# Side-chain swaps in a minibinder against a hydrogenase maturation endopeptidase

The target is a HyaD/HybD family hydrogenase maturation endopeptidase from Campylobacterales. Its binding site comprises a strand, the flanking loops and a neighbouring helix.

Target sequence: MNILILGIGNILFQDEGMGAHFVHYLDEKYEFNSEKNSVSIVDGGTLAQRLIPLIVKFDKLIVVDCIDALNSKPGDVYFFDFDNMPNSIDWQGSAHEVEMLQTLNMIQMNGDLPQTQVLGIIPKRVADDTTFELSEEIINATPTMEHTIINYLKQLNIDVKVINNDITITQIAQVSYKREIKNDPKI

Starting 64-residue minibinder: PDRRVYRKNGITITVERIEDQGLIMFELEVENEAGNILRIFLPNDDPSDEDVDAYLDEPAGFGQ

The predicted pose of the binder on its target:
């Protein structure tokens, strides 16, 4: 089983960048090993439609992005199957979120969408000014997002090893714009 | 003490407190009549009965 973890977000706009920051964080902190499975990590930025040729090559997709949801609070973490996206989820709060949803729907309509899980985070702020700074709620939700995806990968029999225990999401957020993903499948 | 079940209008929500390496969170497993599942993880916030009831009043959106 070939698994793609795809981070989506605009790192220039505070919490909107969390999807991208988070996949860099995972790539820095963990090593993923399996006899029968592979884990690839991609920082997709805001260019979801350009990733269609990549996405269709995988057996499973995990999308990490900001979402909105009825009755949610900033820092809440949602985990659900895209085929069964709840009506309470609003994944259309910004242009990149609209493009990601449209991209997944297009692939699905063609019958080419791998089984897709969404790891969604509810943002607090989208800054009027450019900044890499994350809100306190998003920083504090990072362990929750981490627990959720790591447990999911372990249920898929992926060996997960901590290789850098000194990194924080705040530190990664300052360098994601120039960081290269080690597990990028393009190599 | 850590597991509660709510049922209303064909929706079942199971609330469970999770501890992992000092991290405390609350998982809401939302299941509709069709058996479709959404998981919501709340960092450090034990949801009140009113909080959970708000999720029960919404159409879950999976296959009705």
């Amino acid at each position: 089983m070939n698994i793609l973890i795809l981070g989506i977000g605009n790192i220039l706009f505070q919490d909107e960048g969390m999807g991208a920051h988070f996949v860099h964080y995972l790539d820095e902190k963990y090593e993923f090993n399996s006899e029968k499975n592979s884990v690839s990590i991609v920082d997709g930025g805001t260019l979801a439609q350009r990733l269609i040729p990549l996405i269709v090559k995988f057996d499973k997709l995990i999308v990490v992005d900001c979402i909105d949801a009825l009755n949610s609070k900033p820092g809440d973490v949602y985990f659900f199957d895209f085929d069964n996206m709840p009506n309470s989820i609003d994944w259309q709060g910004s242009a990149h979120e609209v493009e990601m949803l449209q991209t997944l729907n297009m692939i699905q309509m063609n019958g080419d969408l791998p089984q897709t899980q969404v790891l969604g985070i509810i943002p607090k702020r989208v800054a009027d000014d450019t900044t890499f700074e994350l809100s306190e709620e998003i920083i504090n939700a990072t362990p929750t997002m981490e627990h959720t995806i790591i447990n999911y990968l372990k249920q898929l029999n992926i060996d997960v090893k901590v290789i850098n225990n000194d990194i924080t999401i705040t530190q990664i957020a300052q360098v994601s714009y120039k960081r290269e993903i080690k597990n990028d499948p393009k190599i | 003490p850590d597991r509660r079940v709510y049922r209303k209008n064909g929706i079942t929500i199971t609330v469970e407190r999770i501890e992992d390496q000092g991290l405390i969170m609350f998982e809401l497993e939302v299941e509709n009549e069709a058996g479709n599942i959404l998981r919501i993880f709340l960092p450090n916030d034990d949801p009140s009965d009113e909080d959970v009831d708000a999720y029960l009043d919404e159409p879950a959106g999976f296959g009705q």

The binder's fourth strand pairs with the target strand spanning Gly75 to Phe80, while its second and third strands meet the target helix around His147. All structures and outcomes here are computed predictions, not laboratory measurements. Each mutant is built from and compared with the best design so far, called the reference.

## 1. Leucine 23 to arginine

Leu23, on the binder's third strand, rests against target Pro143 and His147. The mutant ranks better and becomes the reference. Arg23 keeps only Pro143, while binder Phe41 gains His147. A polar side chain may suit this position better.

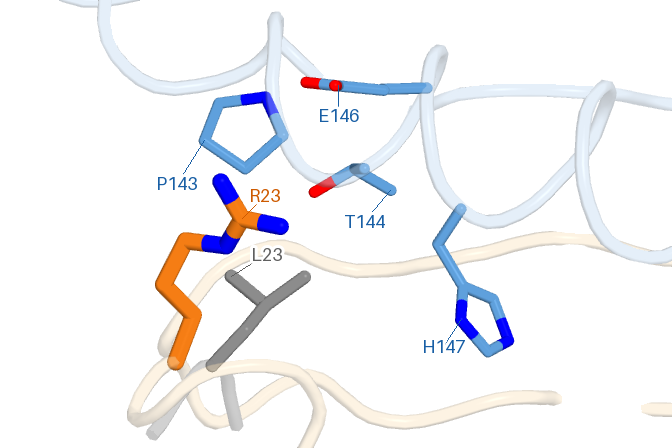
Leucine 23 (gray) to arginine (orange), with target Pro143, Thr144, Glu146 and His147 in blue. Each close-up shows one of several predicted models, with close polar atoms joined by dashes; a bond that most other predictions lack is treated as absent in the text.

## 2. Asparagine 36 to phenylalanine

Asn36, on the fourth strand, hydrogen-bonds to target Asn84. Predicted binding is about the same, so the reference stands. Phe36 touches Asn84 without the hydrogen bond, suggesting that the bond is dispensable.

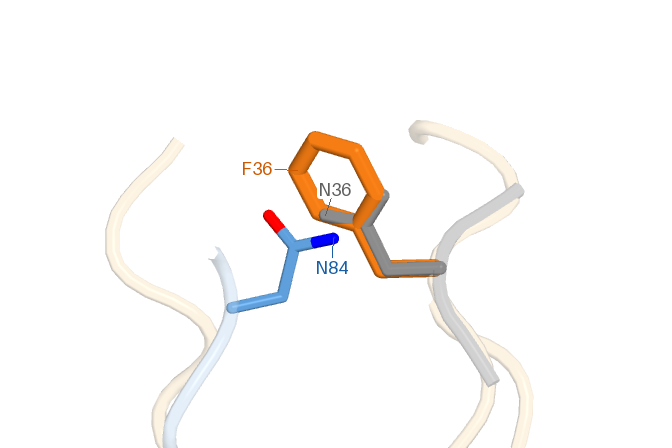
Asparagine 36 to phenylalanine, beside target Asn84.

## 3. Phenylalanine 41 to threonine

Phe41 pairs its backbone with target Val77 and contacts Thr144, His147 and Thr148. Predicted affinity falls. The binder sits differently, with Thr41 pairing to target Phe79 instead. Threonine is probably too small and polar to anchor the strand against the helix.

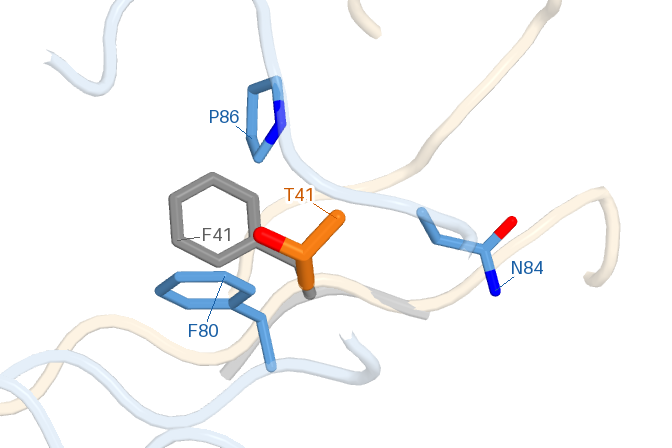
Phenylalanine 41 to threonine, overlaid in the mutant's pose, with target Phe80, Asn84 and Pro86.

## 4. Leucine 38 to lysine

Leu38, on the pairing strand, nestles among target Tyr78, Phe80 and Pro86. This mutant ranks far lower and cannot be placed reliably. The likely cause is the cost of burying a charge in a hydrophobic patch.

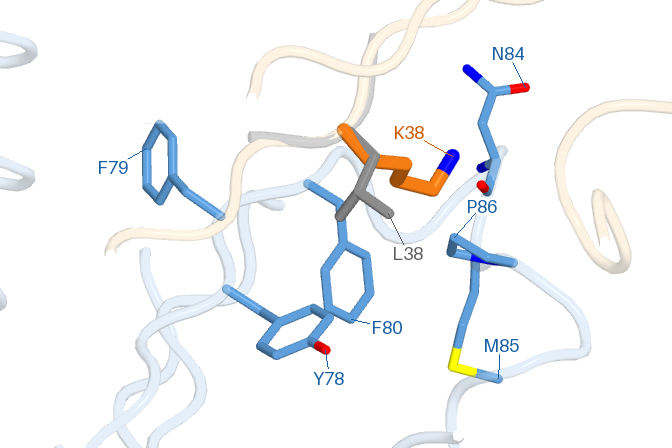
Leucine 38 to lysine, overlaid in the reference pose, with target Tyr78, Phe80 and Pro86.

## 5. Aspartate 20 to asparagine

Asp20, on the second strand, touches and hydrogen-bonds to target His147. Predicted binding is far weaker, and no dependable arrangement emerges. Since asparagine is similar in size, the carboxylate itself seems to matter to the histidine.

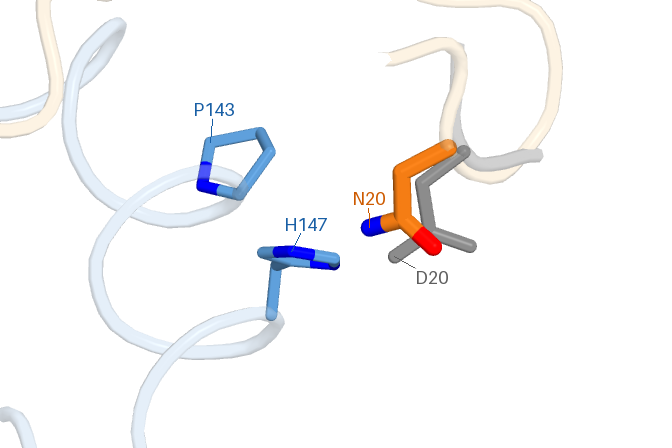
Aspartate 20 to asparagine, near target Pro143 and His147.

## 6. Arginine 39 to leucine and alanine 60 to threonine

Arg39 shares a backbone hydrogen bond with target Phe79, while Ala60, in a binder loop, has no steady partner. The pair is expected to enhance affinity, and both swaps are kept. Leu39 retains the bond and adds packing against Phe79, whereas Thr60 only grazes target Asn87. The hydrophobic contact is a plausible explanation, though neither swap is tested alone.

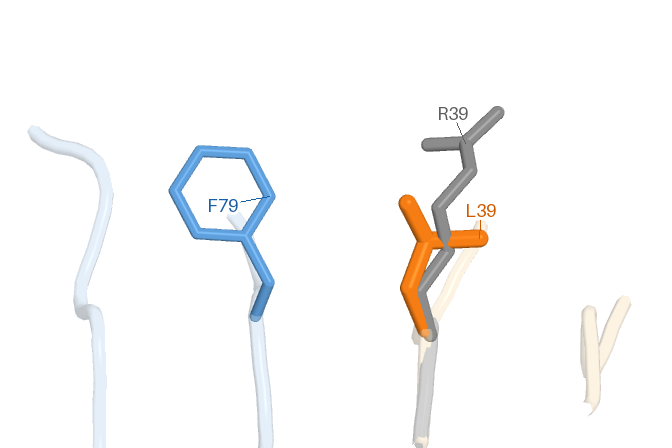
Arginine 39 to leucine, beside target Phe79.

## 7. Phenylalanine 41 to leucine

The Phe41 ring lies against target Thr144, His147 and Thr148. With leucine the design ranks higher and becomes the reference. Leu41 preserves the backbone bond and both threonine contacts, exchanging His147 for packing on target Val77. Read alongside mutant 3, this suggests a need for hydrophobic bulk, though not for a ring.

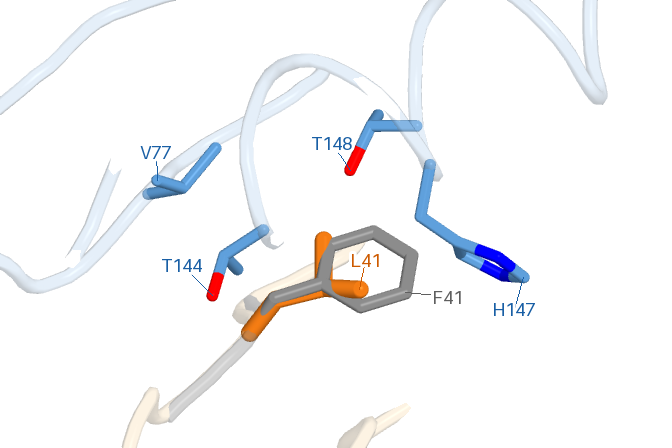
Phenylalanine 41 to leucine, among target Val77, Thr144, His147 and Thr148.

## 8. Leucine 39 to phenylalanine and leucine 42 to arginine

On the pairing strand, Leu39 contacts target Phe79 and Leu42 contacts target Asp76. Predicted affinity falls sharply, leaving the binder's placement uncertain. Either larger side chain might crowd the paired strands, despite the attraction arginine could offer Asp76.

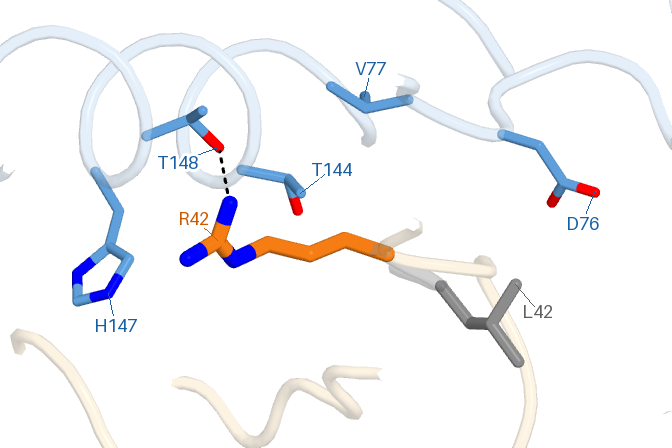
Leucine 42 to arginine, with target Asp76, Val77 and Thr144.

## 9. Isoleucine 18 to asparagine and leucine 39 to methionine

Ile18, on the second strand, leans on target His147, and Leu39 on target Phe79. The mutant ranks worse. Met39 keeps leucine's contacts, but Asn18 scarcely reaches the histidine. Lost packing there may be responsible, although methionine cannot be excluded.

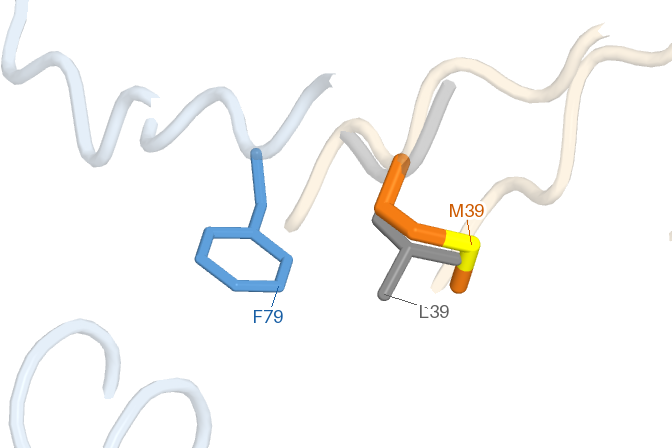
Leucine 39 to methionine, beside target Phe79.

## 10. Leucine 38 to methionine

Leu38 occupies the patch formed by target Tyr78, Phe80 and Pro86. The ranking is essentially unchanged, and leucine stays. Met38 reaches the same residues, so hydrophobicity appears more important here than exact shape.

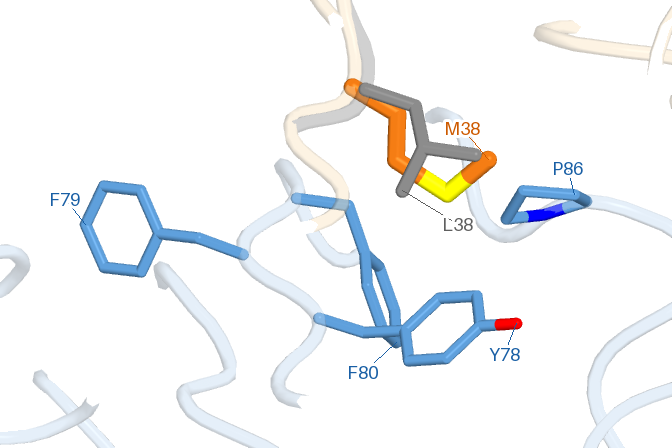
Leucine 38 to methionine, with target Tyr78, Phe80 and Pro86.

## 11. Aspartate 20 to isoleucine and proline 43 to histidine

Asp20 hydrogen-bonds to target His147, and Pro43, on the pairing strand, sits against target Gly75. Together the swaps are expected to reduce affinity greatly. The binder shifts, with Ile20 touching target Pro143, Thr144 and His147, and His43 meeting target Asp76. Losing the carboxylate could explain this, as in mutant 5, but replacing proline may also contribute.

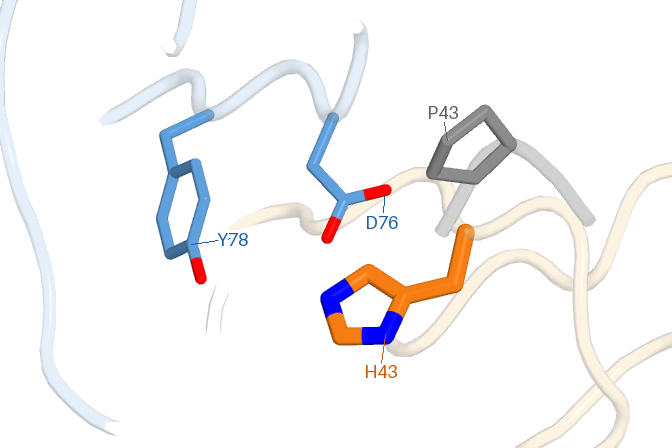
Proline 43 to histidine, overlaid in the mutant's pose, with target Asp76 and Tyr78.

## 12. Leucine 38 to arginine and phenylalanine 62 to tyrosine

Leu38 and the binder loop residue Phe62 both touch target Pro86, with the leucine also reaching Tyr78 and Phe80. The design ranks far worse and yields no trustworthy complex. A charge at position 38 is again suspect, though the tyrosine's effect cannot be separated.

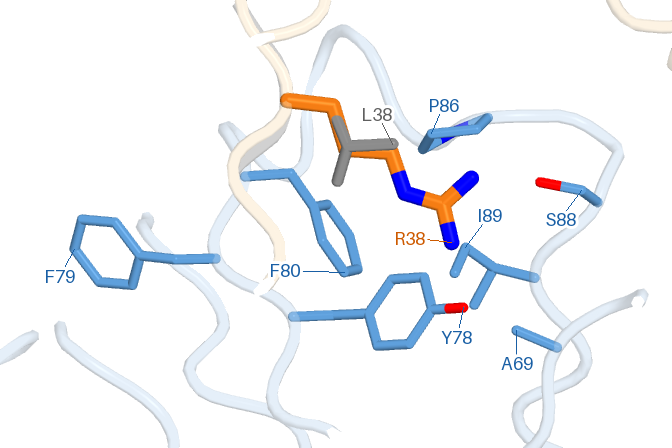
Leucine 38 to arginine, overlaid in the reference pose, with target Tyr78, Phe80 and Pro86.

## 13. Proline 43 to tyrosine, glutamate 58 to glutamine and proline 59 to threonine

Pro43 contacts target Gly75. In the binder's helix, Glu58 hydrogen-bonds to target Asn71 and Pro59 brushes target Asn87. Predicted binding is much weaker, and the geometry is unresolved. Tyrosine may be too bulky beside Gly75, but any of the swaps could be responsible.

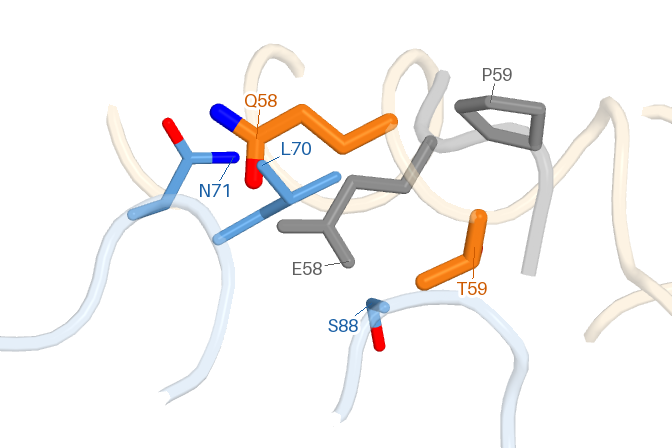
Glutamate 58 to glutamine and proline 59 to threonine, overlaid in the reference pose, with target Leu70, Asn71 and Ser88.

## 14. Isoleucine 40 to tyrosine

Ile40, midway along the pairing strand, lies against target Tyr78. Predicted affinity falls steeply, and the binder finds no convincing position. The larger ring probably cannot fit where the compact, branched isoleucine does.

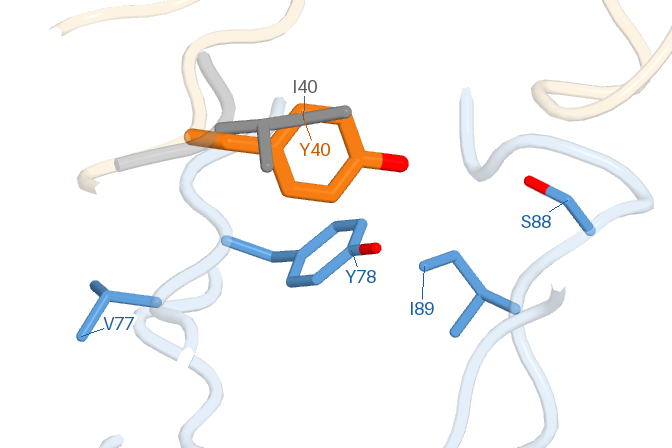
Isoleucine 40 to tyrosine, overlaid in the reference pose, with target Val77, Tyr78, Ser88 and Ile89.

## 15. Leucine 42 to glutamate

Leu42 rests on target Asp76. The mutant ranks far lower, without a reliable placement. Repulsion between carboxylates is plausible, but arginine also fares badly as part of mutant 8, so the loss of leucine's packing may matter too.

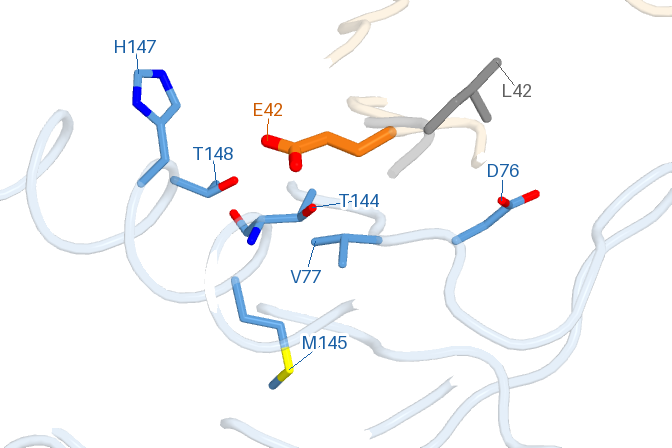
Leucine 42 to glutamate, overlaid in the reference pose, with target Asp76, Val77 and Thr144.

## 16. Arginine 23 to asparagine and asparagine 36 to phenylalanine

In the reference, still mutant 7, Arg23 touches target Pro143 and hydrogen-bonds to the backbone of Asn140, while binder Asn36 bonds to target Asn84. Predicted binding is stronger, and both swaps carry forward. Asn23 keeps Pro143, and Phe36 has no consistent partner. Elsewhere, binder Pro43 gains target Ala141, and the backbone of binder Ala54 bonds to target Asn71. Phe36 alone is neutral in mutant 2, which points to Asn23 or the combination, but the swapped residues' own contacts do not explain the gain.

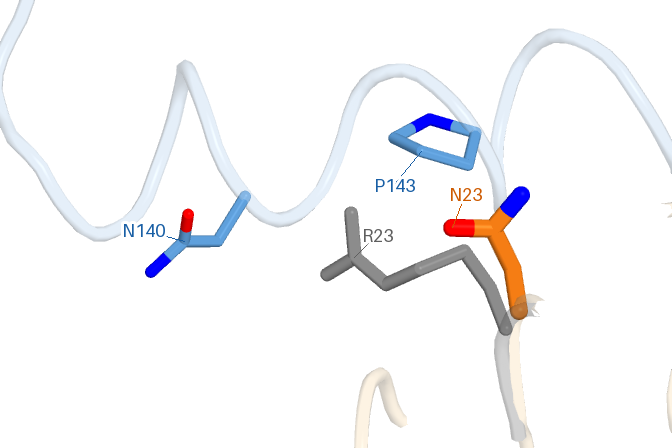
Arginine 23 to asparagine, near target Asn140 and Pro143.

## 17. Aspartate 45 to arginine, proline 59 to phenylalanine and phenylalanine 62 to tryptophan

Asp45, in a binder loop, lacks a stable contact, Pro59 now skims target Leu70, and Phe62 touches target Pro86. Predicted affinity rises, and all three swaps are kept. Arg45 forms a salt bridge with target Asp76, although it also lies against the like-charged Lys73. Phe59 and Trp62 both contact target Pro86, and the tryptophan hydrogen-bonds to the backbone of Asn84. Charge pairing and aromatic packing may both help, but their shares are unknown.

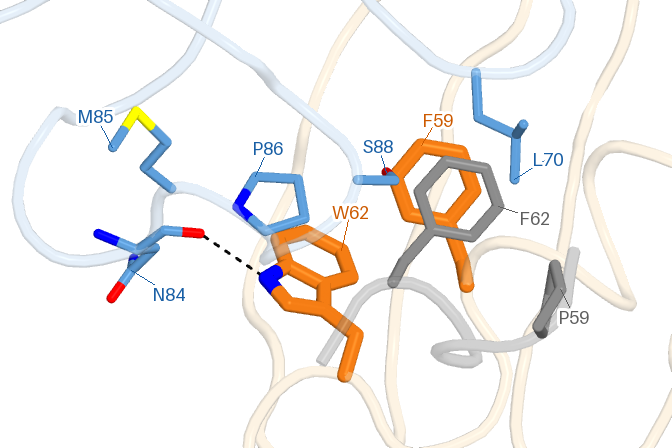
Phenylalanine 62 to tryptophan and proline 59 to phenylalanine, with target Leu70, Asn84 and Pro86.

## What the predictions favor

Mutant 17 is the best design overall and ranks far better than the start. It carries Asn23, Phe36, Leu39, Leu41, Arg45, Phe59, Thr60 and Trp62.

Its sequence: PDRRVYRKNGITITVERIEDQGNIMFELEVENEAGFILLILLPNRDPSDEDVDAYLDEFTGWGQ

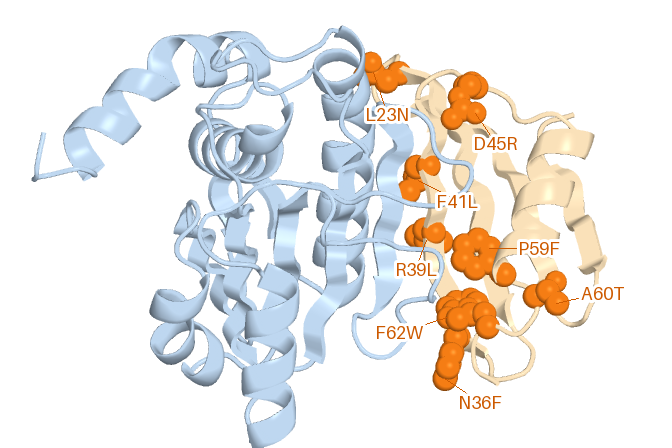
The whole final complex, with the target pale blue, the binder pale orange and side chains that differ from the start as orange spheres.

The predictions favor a binder strand that pairs with target Val77 and Phe79 and bears medium-sized hydrophobic side chains: leucine or methionine at 38, isoleucine at 40, and leucine at 41, 42 and probably 39. Facing the target helix, they favor aspartate at 20 for His147 and a polar residue at 23. Combined swaps give more tentative support to keeping binder Ile18 and Pro43, placing arginine at 45 near target Asp76, and setting aromatic rings at 59 and 62 against target Pro86.

They disfavor a charge at binder position 38 or 42, a large ring at 40, a small polar residue at 41, and loss of the carboxylate at 20.